A protein surface that mixes hydrophobic side chains with charged and polar ones poses a double problem: a binder must cover the former without stripping water from the latter and leaving them unpaired. The surface studied here belonged to a PA3611 family quorum-sensing-regulated virulence factor from Pseudomonadaceae, and the binder was a nanobody. All structures and outcomes were computed rather than measured.

The target sequence was: MHRWLLMLAPALVAAPLQAQSLKDFELRQTLEQVARQSSEGTPRAINENLLDRGYTVEGDELINHIDVQPRHAAKMRDNPALVREQLTRSVCSNQSYRQLLARGATLRYDFKEYESNRPITSERFETADCTGE

The starting nanobody was: EVQLLESGGGEVQPGGSLRLSCAASGFTVGDSYMHWYRQAPGKQREWVSTIDRDGSTYYAESVKGRFTISRDNAKNTLYLQMSSLRAEDTAVYYCARSAGEFAISHVWGQGTLVTVKP

Predicted structure:
Amino acid sequence: MHRWLLMLAPALVAAPLQAQSLKDFELRQTLEQVARQSSEGTPRAINENLLDRGYTVEGDELINHIDVQPRHAAKMRDNPALVREQLTRSVCSNQSYRQLLARGATLRYDFKEYESNRPITSERFETADCTGE
Amino acid sequence: EVQLLESGGGEVQPGGSLRLSCAASGFTVGDSYMHWYRQAPGKQREWVSTIDRDGSTYYAESVKGRFTISRDNAKNTLYLQMSSLRAEDTAVYYCARSAGEFAISHVWGQGTLVTVKP
């Protein structure tokens, strides 16, 4: 292998990725900070049926993990369109979330049944989901 | 435009009582899931109480038996009657409206400060 090729490989990888992904890198750092701050004090009751377990980040997705009481979980499974509709209103009325979405983030809500960890639904939101605002 | 305006906060002695009000506009309180939350200094906002569209009420364990949520649909106003107040009840109290029973985020009022003197 020519020494010239070895010296170029690190520069090619670093320069193009930094130039292409600077905006994405800054977004991910913001999401990680939001996740840490928003997870402080969790687990935290949202209400009688919903427990906020905190936030994680996967790529450009900010994920809120929510545990659900079993009888409420059954209602959610039976009413997926209404669940989506009401979550959409919650997301799109929050100015901070809308700013993250506008920067290219995805907000994801993972609902699981309390203690059993049975999945209920996973809902994703992107900037286009807040049309009409 | 949806707006929520809290009032009735103030200073009170331990064991005392206060009644918080939340005047609503831009929607009908009786057709909504209405909530009270509170945020103590240095802590995250925590759920306190909910009143459902059918009038069913729910309370956080820390306030059961001491706080009563209610509403007056003719005045489009939500209330929180607080009694047997303790130092740990010191917080900014927020009125909130949610889109329905599956909502996880709310429209918030500006908050009203309740201080329980040591």
């Amino acid at each position: 292998m020519h020494r010239w090729l070895l010296m170029l490989a690190p520069a090619l990888v670093a320069a193009p990725l930094q130039a292409q992904s600077l905006k994405d890198f800054e977004l991910r750092q913001t999401l990680e900070q939001v996740a840490r701050q928003s997870s402080e004090g969790t687990p935290r009751a949202i209400n009688e049926n919903l427990l906020d377990r905190g936030y994680t980040v996967e790529g450009d997705e900010l994920i809120n993990h929510i545990d659900v009481q079993p009888r409420h979980a059954a209602k959610m499974r039976d009413n997926p369109a209404l669940v989506r509709e009401q979550l959409t209103r919650s997301v799109c009325s929050n100015q901070s979330y809308r700013q993250l979405l506008a920067r290219g983030a995805t907000l994801r809500y993972d609902f699981k049944e309390y203690e059993s960890n049975r999945p209920i639904t996973s809902e994703r939101f992107e900037t286009a989901d807040c049309t009409g605002e | 435009e949806v707006q929520l305006l809290e009032s009735g906060g103030g200073e009170v002695q331990p064991g005392g009582s206060l009644r918080l009000s939340c005047a609503a506009s831009g929607f009908t309180v009786g057709d909504s899931y209405m909530h009270w939350y509170r945020q103590a200094p240095g802590k995250q906002r925590e759920w306190v109480s909910t009143i459902d569209r059918d009038g069913s009420t729910y309370y956080a364990e820390s306030v059961k038996g001491r706080f009563t949520i209610s509403r007056d649909n003719a005045k489009n106003t939500l209330y929180l009657q607080m009694s047997s107040l303790r130092a740990e009840d010191t917080a900014v109290y927020y009125c909130a409206r949610s889109a329905g029973e599956f909502a996880i985020s709310h429209v918030w009022g500006q908050g009203t400060l309740v201080t329980v003197k040591p």

Numbering ran sequentially along each chain, without an antibody scheme. Each mutant was compared with the template, the best design up to that point.

Together, p.Tyr58Ser and p.Ala99His made predicted binding stronger. In CDR3, Ala99 had only grazed target Gln86 and Arg89, whereas histidine lay against Arg89 and hydrogen-bonded to it. In CDR2, Ser58 preserved the contact with target Glu48. The new bond offered a plausible explanation, although neither swap was tested alone. Both entered the template.

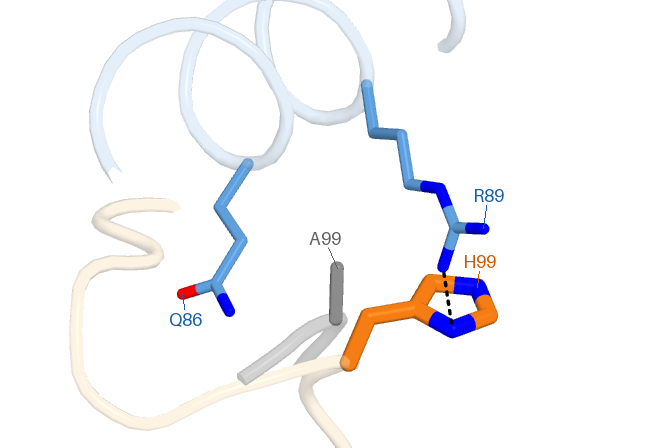
The p.Ala99His swap beside target Gln86 and Arg89, with the old side chain gray, the new one orange and target residues blue. Dashes in these pictures mark polar contacts in a single prediction; the description keeps to bonds found in a majority of the models.

Introduced into this template, p.His99Tyr and p.Phe102Trp were neutral for modelled binding. Tyr99 traded the hydrogen bond for broader packing along target Arg89, Ser90 and Ser93. Trp102 occupied much the same helical pocket as phenylalanine, among target His72, Lys75, Met76, Val83 and Gln86. Gains and losses may have cancelled, and neither swap was kept.

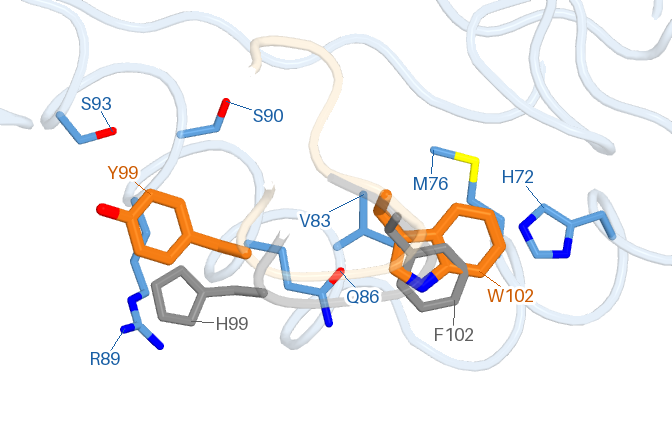
The p.Phe102Trp and p.His99Tyr swaps with target His72, Met76, Arg89 and Ser93.

Relative to the template, p.Ser58Tyr with p.Ile104Pro did not appreciably alter the predicted association. Tyr58 only brushed target Glu48. In CDR3, Pro104 gave up target Ile66 and Leu87, retained Tyr109 and gained Ile46, apparently exchanging one hydrophobic arrangement for a comparable one. The template stood.

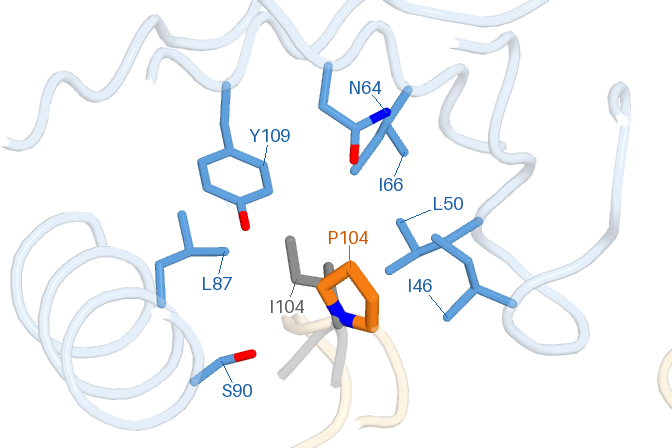
The p.Ile104Pro swap among target Ile46, Ile66, Leu87 and Tyr109.

The mutant carrying p.Gly100Pro and p.Glu101Arg was expected to bind far more weakly than the template, and was discarded. It could not be placed reliably, so its contacts were unknown. Glu101 had formed a salt bridge with target Lys75, which arginine might repel, and proline might have constrained the CDR3 backbone beside target Gln86.

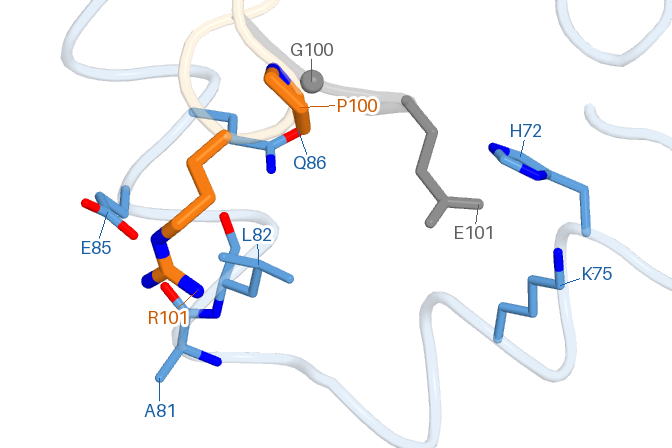
The p.Gly100Pro and p.Glu101Arg swaps overlaid on the template's pose, near target His72, Lys75 and Gln86.

Pairing p.Phe102Tyr with p.His106Asp made computed binding stronger. Tyr102 stayed against target Met76 and Val83, reached Leu50 and Phe111, and hydrogen-bonded to His72, suggesting that a ring with a polar group suited this pocket. Asp106 lightly touched target Ser93 and Asn94, where histidine had made no lasting contact. Elsewhere, binder Lys64 gained a salt bridge to target Glu48, while binder Glu101 lost its own. Both swaps were carried forward, their separate contributions unresolved.

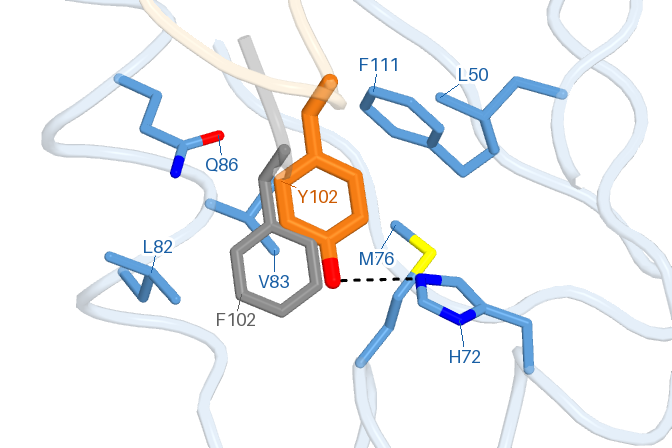
The p.Phe102Tyr swap among target Leu50, His72, Met76, Val83 and Phe111.

In this background, p.Ser58Asp and p.Gly100His were a large setback for predicted binding and were dropped. No dependable model of the complex emerged. Ser58 and Gly100 had merely skimmed target Glu48 and Gln86, respectively, so repulsion between acids at the first position and crowding at the second remained conjectures.

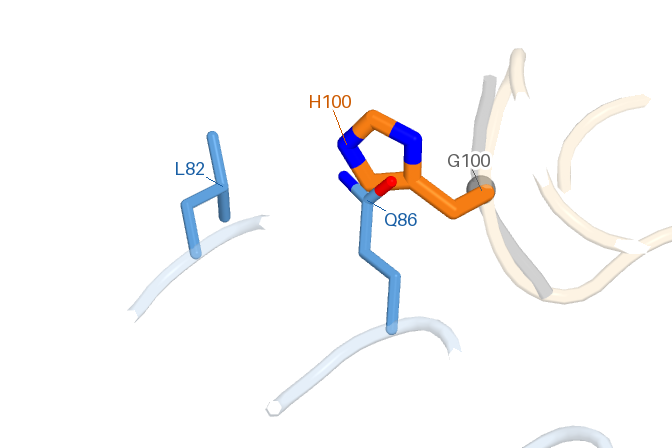
The p.Gly100His swap overlaid on the template's pose, beside target Leu82 and Gln86.

Compared with the template, p.Gly100Val and p.Ile104Val left the modelled association about the same. Val100 added packing against target Gln86 and Ser90, while the shorter Val104 retained target Ile46 and Asp52 but lost Tyr55. Binder Tyr102 also lost its backbone hydrogen bond to Gln86, perhaps offsetting the added packing. Neither swap was adopted.

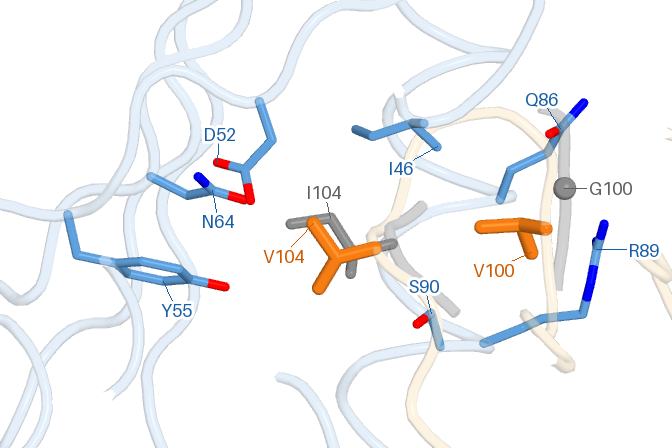
The p.Gly100Val and p.Ile104Val swaps with target Ile46, Asp52, Tyr55, Gln86 and Ser90.

The p.Ser56Asp and p.Ile104Lys mutant was expected to bind more strongly, and became the template. Isoleucine had rested against target Ile46, Asp52 and Tyr55 with no side-chain polar group to offer. Lysine preserved packing on Ile46, formed a salt bridge with Asp52, and hydrogen-bonded to target Tyr55 and Asn64. A hydrocarbon stem ending in a positive charge thus seemed to match this mixed patch. Binder position 56, in CDR2, made no stable contact before or after, but its effect was not separated from that of lysine.

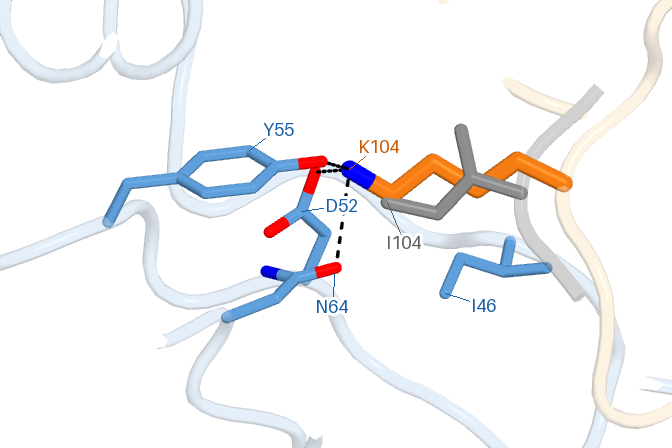
The p.Ile104Lys swap with target Ile46, Asp52, Tyr55 and Asn64.

Combining p.Gly100Val with p.Glu101Lys made predicted binding much weaker, and the pair was rejected. Lys101 kept a backbone hydrogen bond to target Asn47 but lost the bonds to His72 and Gln86. Val100 lay against Gln86, while binder Tyr102 again lost its backbone bond there. Because valine had been tolerated in another background, suspicion fell on the charge reversal near target Lys75.

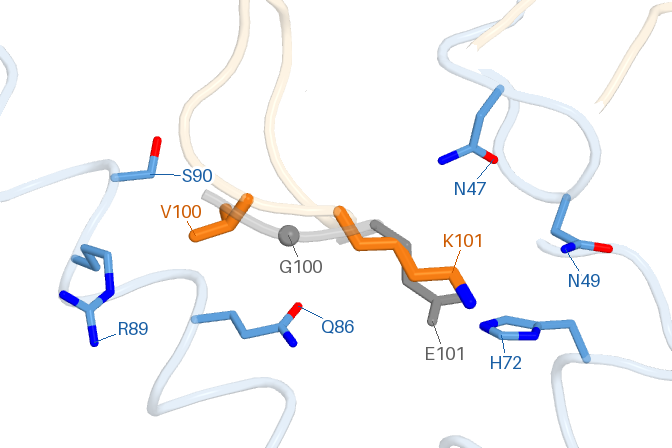
The p.Gly100Val and p.Glu101Lys swaps with target Asn47, His72 and Gln86.

Introduced together, p.Arg53Asp and p.Tyr102Trp improved modelled binding, and both were retained. Tryptophan gave up the hydrogen bond to target His72 but extended the ring's packing to Lys75, which binder Glu101 also engaged. In CDR2, Arg53 had grazed target Gln86, whereas Asp53 made no persistent contact. The larger ring may have filled the pocket better, or removing an arginine earlier seen near target Arg89 may have eased repulsion.

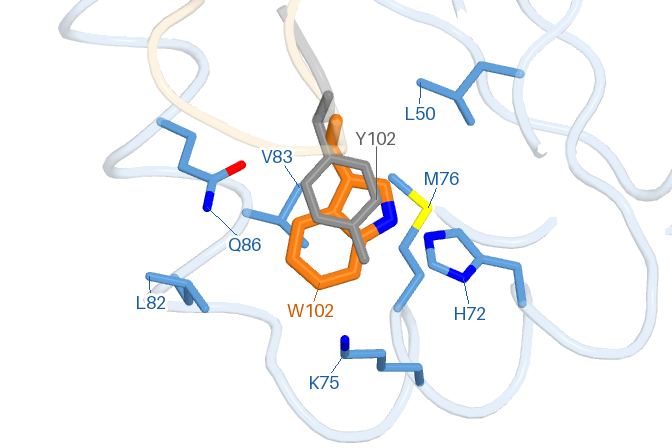
The p.Tyr102Trp swap among target Leu50, His72, Lys75, Met76 and Val83.

Relative to that template, p.Glu101Met and p.Ala103Ser greatly weakened the predicted association and were set aside. Met101 preserved the backbone bonds to target Asn47 and Gln86 but lost both the packing and the salt bridge with Lys75. Ser103, like alanine, made only glancing contacts, and binder Trp102 lost target Leu50. The missing charge was a likely cause, though a cost from serine could not be excluded.

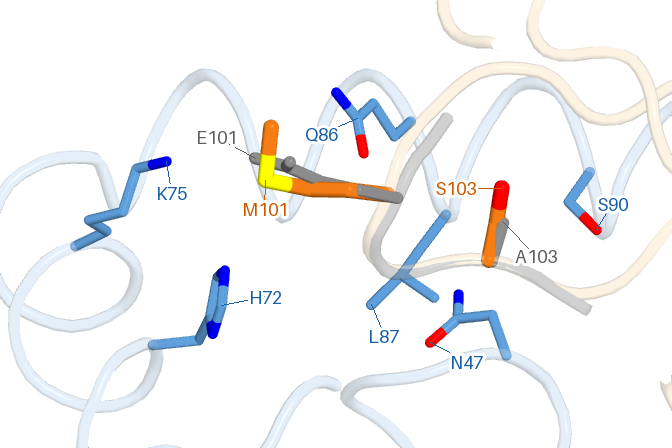
The p.Glu101Met and p.Ala103Ser swaps with target Asn47, Lys75, Gln86 and Leu87.

The mutant bearing p.Trp102Tyr and p.Lys104Pro was expected to bind more weakly than the template, which remained in place. Tyr102 no longer reached target Leu50 or Lys75. Pro104 lay against target Ile46 and Tyr109 but could not reproduce lysine's polar bonds. Proline had earlier been tolerated in place of isoleucine, presumably because there were then no such bonds to lose.

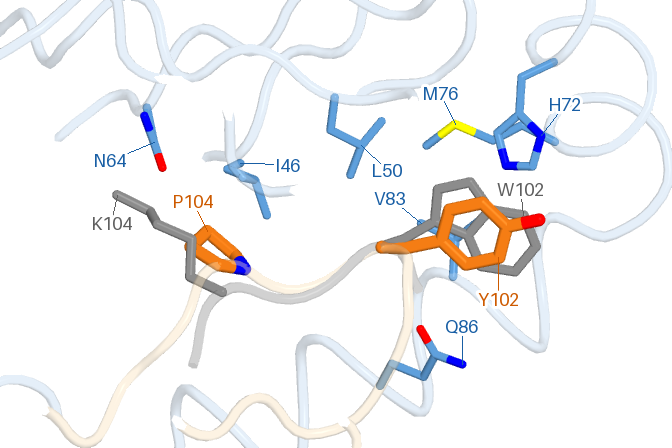
The p.Trp102Tyr and p.Lys104Pro swaps with target Ile46, Leu50, Asn64, His72 and Met76.

Jointly, p.His99Ser and p.Trp102Ser made computed binding far weaker, and neither was kept. The prediction yielded no trustworthy placement. Serine was probably too short to replace either histidine's bond to target Arg89 or tryptophan's broad coverage of the pocket.

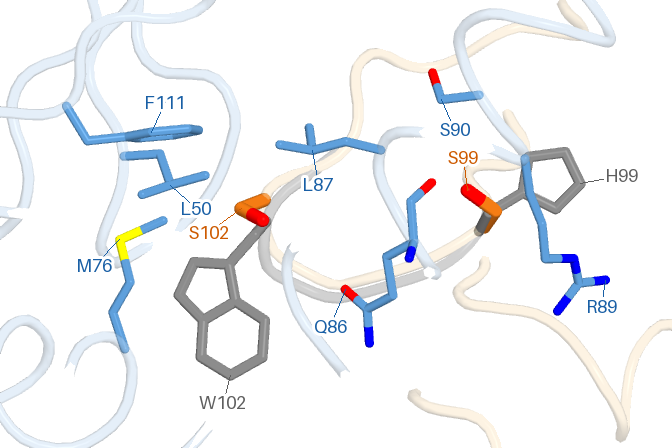
The p.His99Ser and p.Trp102Ser swaps overlaid on the template's pose, near target Leu50, Met76, Gln86 and Arg89.

In the same template, p.Trp102Phe and p.Lys104Val were a major setback for predicted binding and were abandoned. Phe102 stayed in the pocket, exchanging target Leu50 for Leu82. Val104 kept target Ile46 and gained a backbone bond to Ser90, but lost the links to Asp52, Tyr55 and Asn64. Binder Glu101 also lost its bond to target Asn47, suggesting that the loop had shifted.

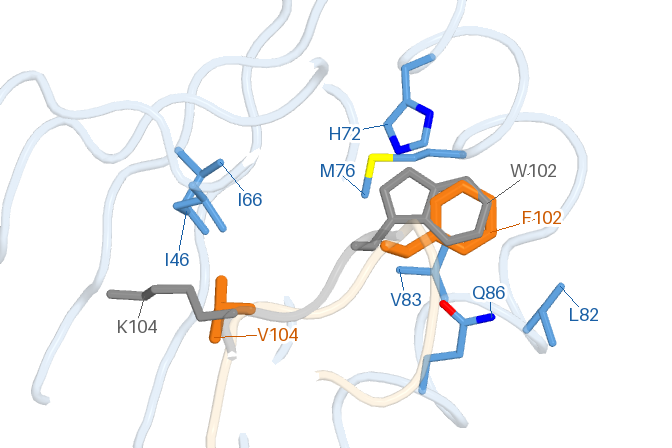
The p.Trp102Phe and p.Lys104Val swaps with target Ile46, His72, Met76 and Leu82.

Against the template, p.Trp102Phe with p.Lys104Ile sharply weakened the modelled association, and the pair was not retained. Phe102 again lost target Leu50, while Ile104 packed against target Ile46 and Tyr109 without lysine's salt bridge or side-chain hydrogen bonds. Additional hydrocarbon apparently could not make up the difference.

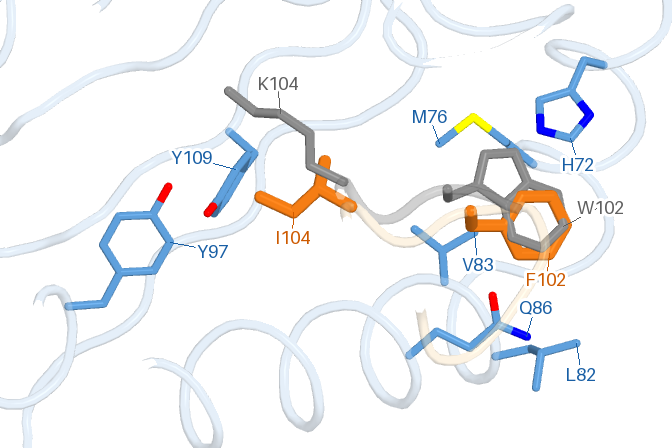
The p.Trp102Phe and p.Lys104Ile swaps with target His72, Met76, Leu82 and Tyr109.

The best design overall carried p.Arg53Asp, p.Ser56Asp, p.Tyr58Ser, p.Ala99His, p.Phe102Trp, p.Ile104Lys and p.His106Asp. It was predicted to bind far better than the starting nanobody, through a confidently modelled interface.

Its sequence was: EVQLLESGGGEVQPGGSLRLSCAASGFTVGDSYMHWYRQAPGKQREWVSTIDDDGDTSYAESVKGRFTISRDNAKNTLYLQMSSLRAEDTAVYYCARSHGEWAKSDVWGQGTLVTVKP

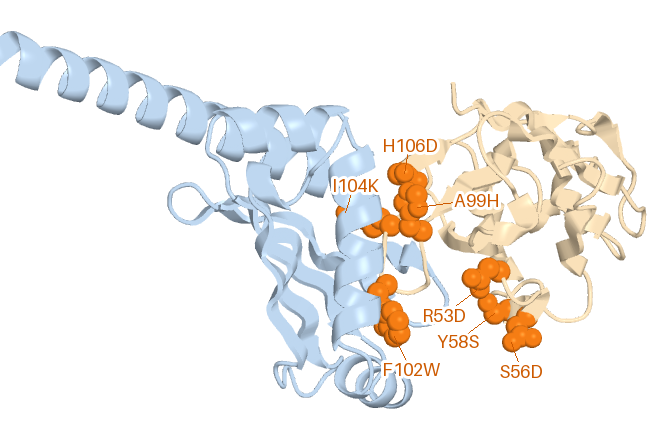
The whole final complex, with the target pale blue, the binder pale orange and side chains differing from the start as orange spheres.

The predictions favored an interface carried by CDR3. They preferred a large aromatic residue at binder position 102, covering target Leu50, Met76 and Val83, flanked by complementary charges: Glu101 facing target Lys75, and Lys104 reaching past target Ile46 to Asp52, Tyr55 and Asn64. Binder His99 and Asp106 supplied hydrogen bonds to target Arg89 and Ser93, while framework Tyr37 and Trp47 held the target strand around Ile46. Because the swaps came in pairs, each preference remained an inference. With that caution, the models argued against removing the acid at binder position 101, shrinking 102 to a small polar residue, or replacing Lys104 with a purely hydrophobic one, and they left glycine as the safest choice at 100.